The target is tRNA(adenine(34)) deaminase from a Gammaproteobacteria bacterium, an enzyme that converts adenosine to inosine at the tRNA wobble position.

Target sequence, possibly one domain of the protein: MNHNDYMQIALDELHAGVKSGLNPVGSIIVRHKDGEIIGRGRNLVPIHNDPTAHAEVIAIRQACDHSGMPKLTDCTLYTTLEPCPMCCWAILTAGIEQLVLGARLTVIKKVNYGDYTVENLVAMTNANITITTGIREEECARLRSAWELR

Starting design, a 94-residue minibinder: DLRSEYERERRRLVRFARRTRNERSRDRLEVALAFLDFAYARLEEGGISPEQFEQQIEFVDEEIELVEEDEPAQRRRRRRGHGDDDDDDDDDDQ

Structure prediction before any mutation:
């Protein structure tokens, strides 16, 4: 499976969440050695009554449970929307080596994160993480923009 | 008026979702339906403008077009008389 195929699976998580009334973000974690999806996440903030239960964090928790390890080296996280600062730090803390994102936070015109991008937060560190953009970007952006209109 | 536009678009979307066999495509159309319904409820409450509601109509139109592009042969074979009024008997054999 390529990046577009994996992003489709993250989009499937987004779709299931929206059908249940949840915020439209989907994330998955893929293990490099076999291409297995070891974590899946959608926004569960209102379900868990937990402000940190973002799609990325849920996927990380599931992947760690699956592997029995608190680190996710040799893994890629796919997410339909650029991680917020909290989720970016969670990704770095987990040791994830590749991040593939769909839409940017700029599609929602947020100003409450200041000058944040995932790239400039990563640049504050010595983390060895590759960030891949442009994967299903227009589709992810259209979905997020449409959500902002509700 | 916007209510008539909403009802036409909703009916069109439900019809396409019902006719698609691909589960992923149907899920996509069901999400578009949820967004349309949410936007119309907000419009009735005065929470979004008529222009913002028209943007949701455009989003739904684009979603239908993208699904049709993924299934073009099925789209061409199904078209008769511009729609499915009253489920006329052309869906059934005689």
């Amino acid at each position: 499976m390529n990046h577009n195929d994996y992003m489709q699976i993250a989009l499937d998580e987004l779709h299931a969440g929206v059908k249940s009334g949840l915020n439209p973000v989907g994330s998955i974690i893929v293990r490099h050695k076999d291409g297995e999806i070891i974590g899946r996440g959608r926004n569960l903030v209102p379900i868990h009554n937990d402000p940190t239960a973002h799609a990325e964090v849920i996927a990380i928790r599931q992947a760690c449970d699956h592997s029995g390890m608190p680190k996710l080296t040799d893994c890629t996280l796919y997410t339909t929307l650029e991680p917020c600062p909290m989720c970016c730090w969670a990704i770095l803390t987990a040791g994830i080596e590749q991040l593939v994102l769909g839409a940017r936070l700029t599609v929602i015109k947020k100003v409450n994160y200041g000058d944040y991008t995932v790239e400039n937060l990563v640049a504050m560190t010595n983390a060895n993480i590759t960030i891949t953009t442009g994967i299903r970007e227009e589709e992810c952006a259209r979905l997020r923009s449409a959500w902002e209109l509700r | 008026d916007l209510r008539s536009e909403y009802e036409r678009e909703r009916r069109r979307l439900v019809r396409f979702a019902r006719r698609t066999r691909n589960e992923r495509s149907r899920d996509r159309l069901e999400v578009a339906l949820a967004f349309l319904d949410f936007a119309y409820a907000r419009l009735e409450e005065g929470g979004i403008s008529p222009e913002q509601f028209e943007q949701q109509i455009e989003f739904v139109d684009e979603e239908i077009e993208l699904v049709e592009e993924d299934e073009p042969a099925q789209r061409r074979r199904r078209r008769r008389g511009h729609g499915d009024d009253d489920d006329d008997d052309d869906d059934d054999d005689q």

The site is mostly helical. One target stretch presents Q8, D12, H15, V18 and K19, and another presents E139, R142, L143, A146, W147 and L149, flanked by loop residues R136 and R150. The binder meets it with helices 2 and 3. All structures and outcomes here are computed predictions, untested by experiment.

The first mutant, R28H in helix 2, is predicted to be deleterious. Binder R28 forms a salt bridge with target E139, despite lying near the positive R142. The shorter, mostly uncharged histidine only grazes target H15 and R142. Binder D27 gains contact with H15, but binder E62 loses its salt bridge to R142. The lost charge pairs probably account for the decline, and the starting design remains the current lead.

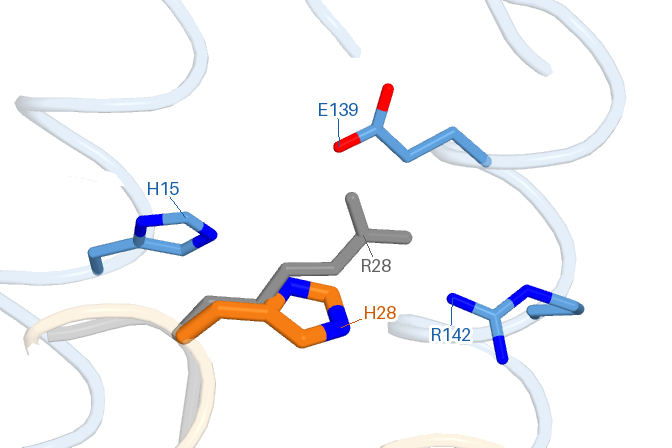
R28H near target H15, E139 and R142, with the old side chain gray, the new one orange and target residues blue. Only one of the repeated predictions is pictured each time, with dashes for its possible hydrogen bonds; the text counts only contacts that most of the models share.

F35M, also in helix 2, is predicted to be neutral. The phenylalanine rests against target V18, L143, A146 and W147, and methionine keeps all but L143. Binder D27 gains a hydrogen bond and packing with target H15, while nearing the like-charged D12. This greasy patch apparently does not require an aromatic ring. The mutation is not kept.

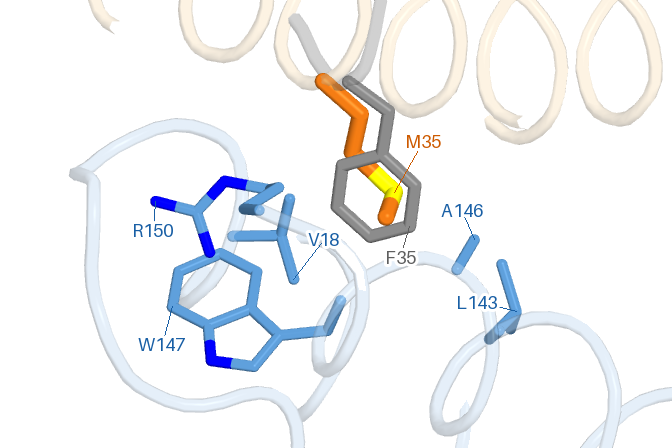
F35M with target V18, L143, A146, W147 and R150.

In helix 3, F59Y is inferior to the current lead by the score. Both rings lie against target R142, L143 and A146, so the contacts do not explain the difference. The added hydroxyl may be costly to bury on a largely nonpolar surface.

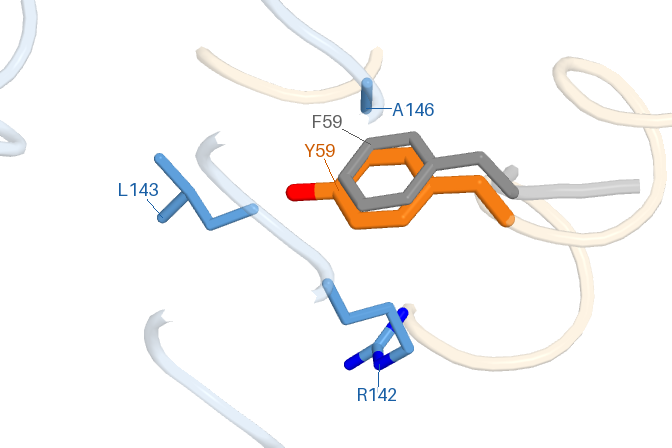
F59Y with target R142, L143 and A146.

F59K is predicted to be strongly deleterious. The complex can no longer be placed with confidence, so the lysine's contacts are unknown. It replaces a hydrophobic ring with a positive charge beside target R142 and L143. Together with the tyrosine result, this suggests the position needs a nonpolar side chain, and F59 stays.

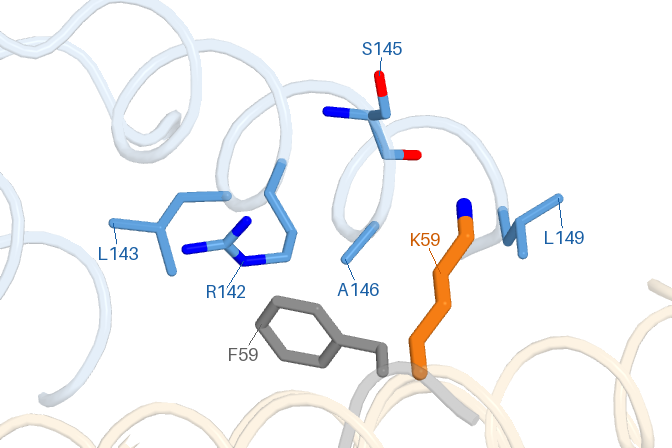
F59K with target R142, L143, S145, A146 and L149.

Q56R, in helix 3, is inferior by the score. The glutamine hydrogen-bonds to the backbone of target A146 and leans on A146 and L149. Arginine instead reaches L149 and R150, touching both and bonding to their backbones. Binder V31 and L66 gain contact with target K19 and R142 respectively, while binder F35 loses V18 and F38 loses R150. The new contacts seem a poor exchange for glutamine's fit at A146.

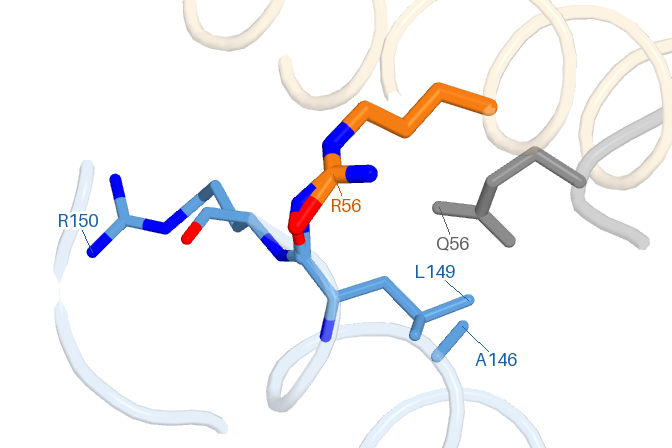
Q56R with target A146, L149 and R150.

The combination E62I, L66E and D86A is predicted to be beneficial and becomes the current lead. In helix 3, position 62 trades its salt bridge with target R142 for nonpolar packing against that residue. Position 66, where leucine hardly reached R142, now supplies a salt bridge, although it sits near the negative target E139. Loop position 86 has no persistent target contact either way. Arginine offers both a hydrocarbon stem and a charged tip, so this arrangement may suit it, but no single mutation can be credited.

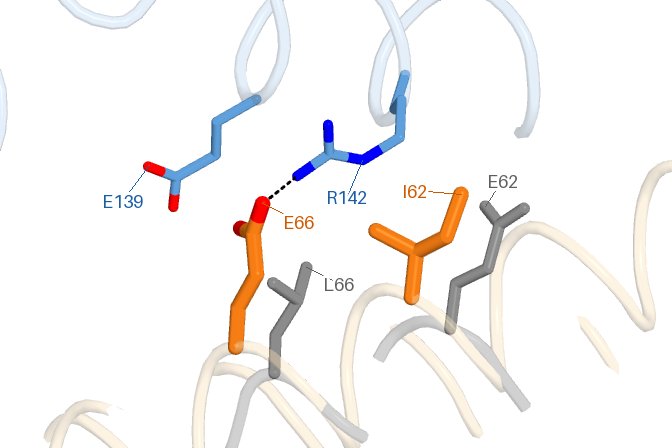
E62I and L66E with target E139 and R142.

F35L is superior by the score and is carried forward. Of the phenylalanine's target partners, V18, L143, A146 and W147, leucine retains only W147 in this model. The contacts therefore do not explain the gain. Since methionine was neutral, a compact, branched hydrophobe may simply fit better between the helices.

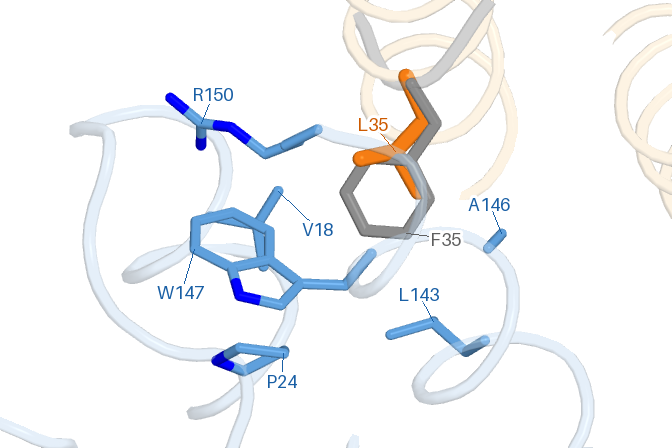
F35L with target V18, P24, L143, A146, W147 and R150.

Together, R42K, Q56M and E66K are predicted to be deleterious. In helix 2, lysine 42 touches target R150 as arginine did. Methionine 56 keeps the packing on target A146 and L149 but loses the backbone hydrogen bond, and lysine 66 gives up the salt bridge to target R142, scarcely contacting it. Binder V31 picks up target K19. Either lost polar interaction could matter, and the effects cannot be separated.

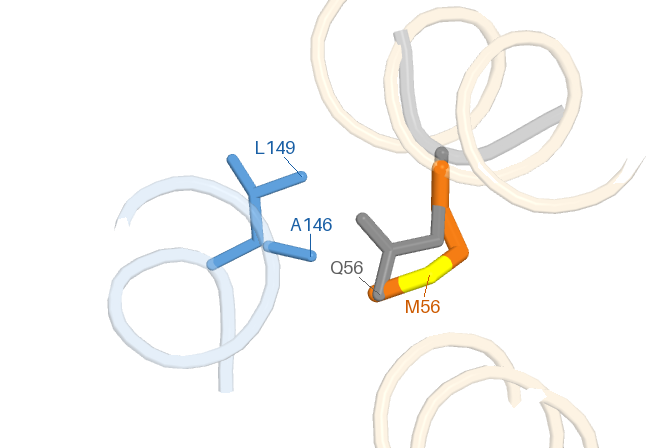
Q56M with target A146 and L149.

The mutant carrying R28H, I62D and E63D is far inferior by the score. It yields no reliable binding arrangement. In the current lead, R28 touches target H15 and pairs with E139, I62 lies against target R142, and E63 just brushes R142. R28H was already unfavorable alone, and the two aspartates may add to the damage by removing packing and weakening helix 3. None is kept.

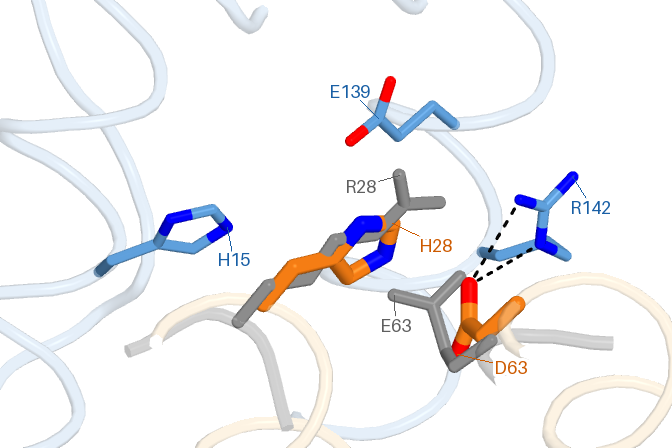
R28H and E63D with target H15, E139 and R142.

At the binder's C-terminus, Q94N is predicted to be neutral. Neither amide makes lasting contact with the target, though binder V31 gains a contact with target K19. Little effect is expected from so conservative a change in the tail, and the current lead stands.

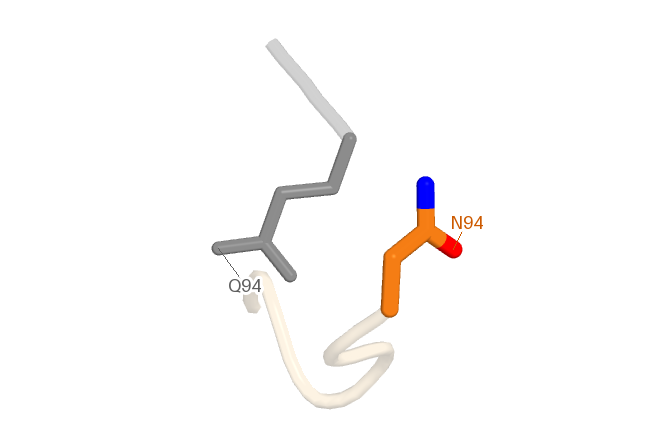
Q94N, with the old binder laid onto the new pose and no target residue near enough to draw.

R24S, in helix 2, is predicted to be beneficial and joins the current lead. The arginine lies against target Q8 and D12 and forms a salt bridge with D12. Serine keeps the Q8 contact and hydrogen-bonds to D12, while binder D27 gains packing on target H15. A small hydroxyl may satisfy the aspartate without the cost of ordering a long, flexible side chain.

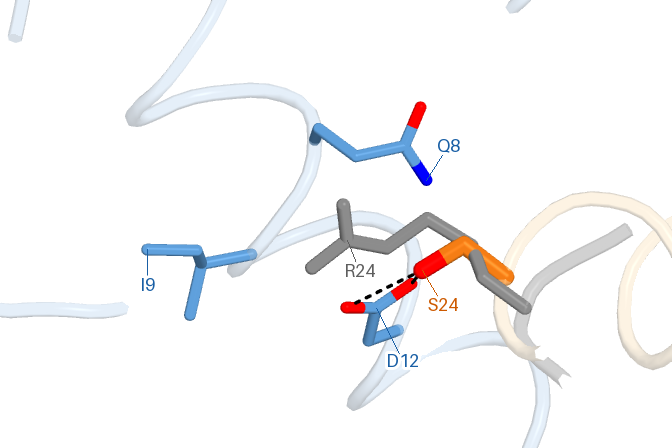
R24S with target Q8, I9 and D12.

Pairing D27S with F38K, both in helix 2, gives a mutant inferior by the score. Serine 27 still touches target H15, but the salt bridge to K19 becomes a hydrogen bond. Lysine 38 contacts target R150 as phenylalanine did, now placing one positive charge by another. Binder Q55 gains contact with target L149. Both mutations plausibly worsen charge complementarity, although neither is tested alone.

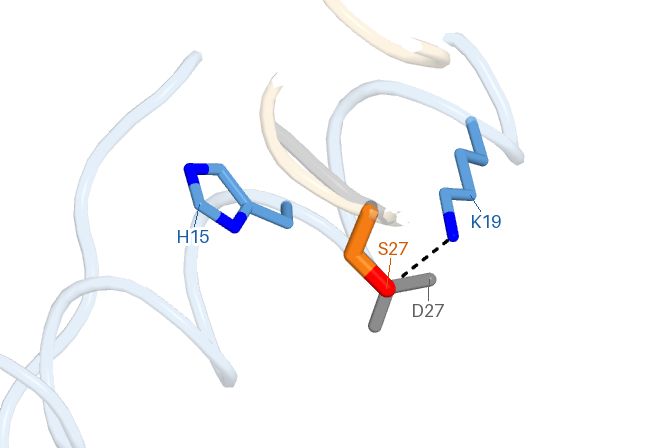
D27S with target H15 and K19.

E30R is predicted to be deleterious. This helix 2 glutamate forms a salt bridge with target K19, whereas arginine puts a like charge beside it. Binder E63 also loses a salt bridge to target R142. Turning attraction into repulsion at K19 is the likeliest cause, and E30 stays.

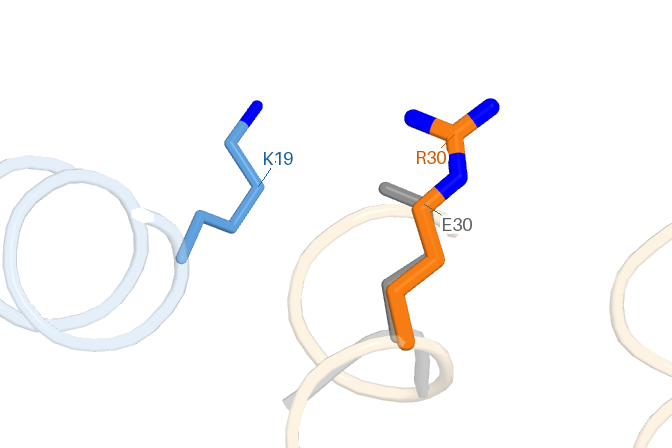
E30R with target K19.

E44Q is level with the current lead by the score and is not adopted. Although it lies in helix 2, neither side chain engages the target steadily, which probably explains why removing the charge matters little.

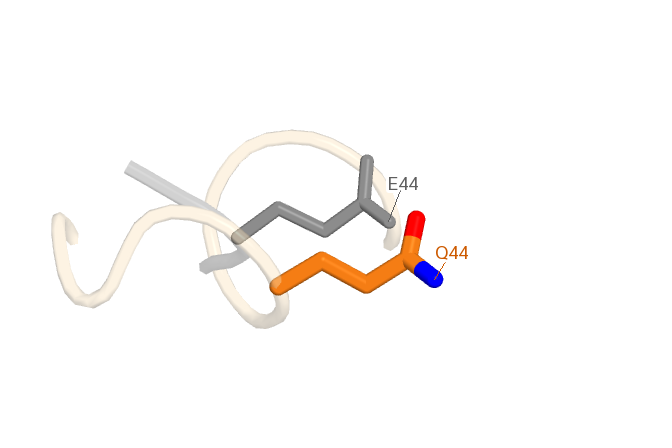
E44Q, with no target residue close enough to draw.

The double mutant A34I and D93P is superior by the score and becomes the current lead. Alanine 34 in helix 2 has no stable target contact, whereas isoleucine reaches target V18 and K19. Position 93, in the tail, has none before or after. Added hydrophobic packing against the valine and the lysine's stem is a plausible explanation, but a contribution from the proline cannot be excluded.

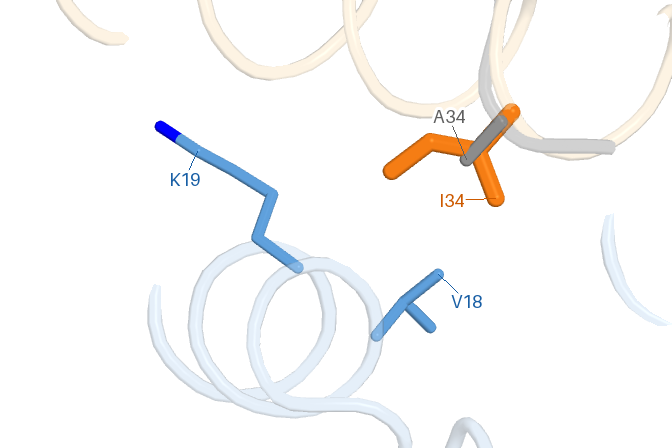
A34I with target V18 and K19.

Combining D27E, R28E and L35K in helix 2 is predicted to be strongly deleterious. No trustworthy complex emerges. In the current lead, D27 pairs with target K19, R28 pairs with target E139, and L35 sits against target A146 and W147. The mutant lengthens the first side chain, reverses the charge facing E139 and brings a charge into the hydrophobic patch. The latter two look most disruptive, though their shares are unknown.

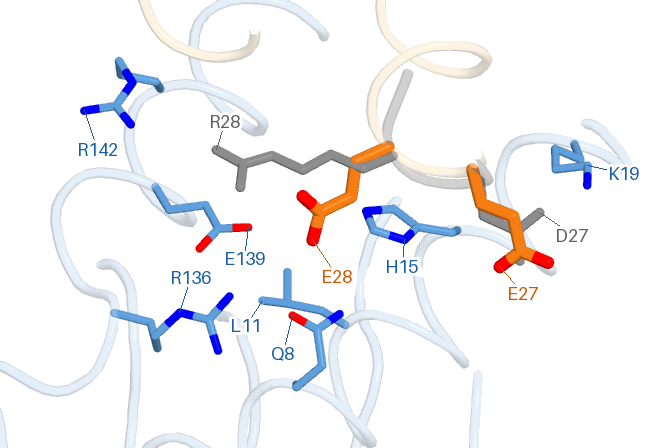
R28E and D27E, laid onto the earlier design's pose, with target Q8, L11, H15, K19, R136, E139 and R142.

The best design overall carries R24S, A34I, F35L, E62I, L66E, D86A and D93P. It is far superior to the start by the score, and its interface is predicted with confidence.

Final sequence: DLRSEYERERRRLVRFARRTRNESSRDRLEVALILLDFAYARLEEGGISPEQFEQQIEFVDIEIEEVEEDEPAQRRRRRRGHGDDADDDDDDPQ

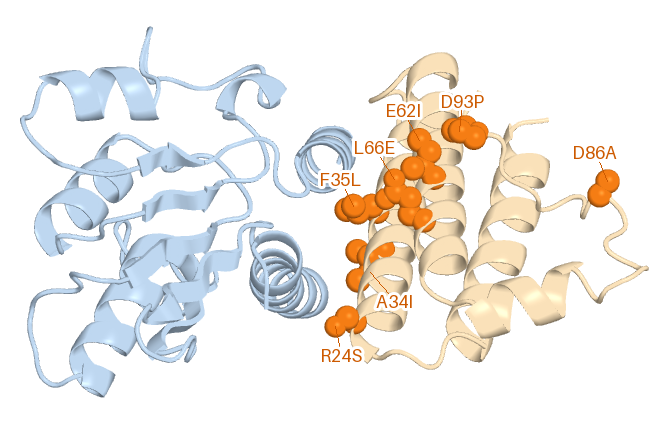
The final complex, with the target pale blue, the binder pale orange and side chains that differ from the start as orange spheres.

For this target, the predictions favor a hydrophobic center bordered by matched polar groups. The center uses binder F59 against target R142, L143 and A146, a leucine at 35 against A146 and W147, and V31 and I34 around target V18. At the edges, the favored design offers acidic 27 and 30 to target K19, arginine 28 to E139, and a small serine at 24 to D12. Binder Q56 bonds to the backbone of target A146, I62 and E66 share target R142, and F38 meets target R150. Support for the choices at 27, 34, 38, 62 and 66 comes only from combined mutations.

The predictions disfavor hydroxyl or charged groups at 59, a positive charge facing K19, and replacing R28 or Q56 with the residues tried. Lysines at 35, 38 and 66 appear only in inferior combinations and warrant caution. Conservative changes away from the interface, as at 44 and 94, are expected to do little.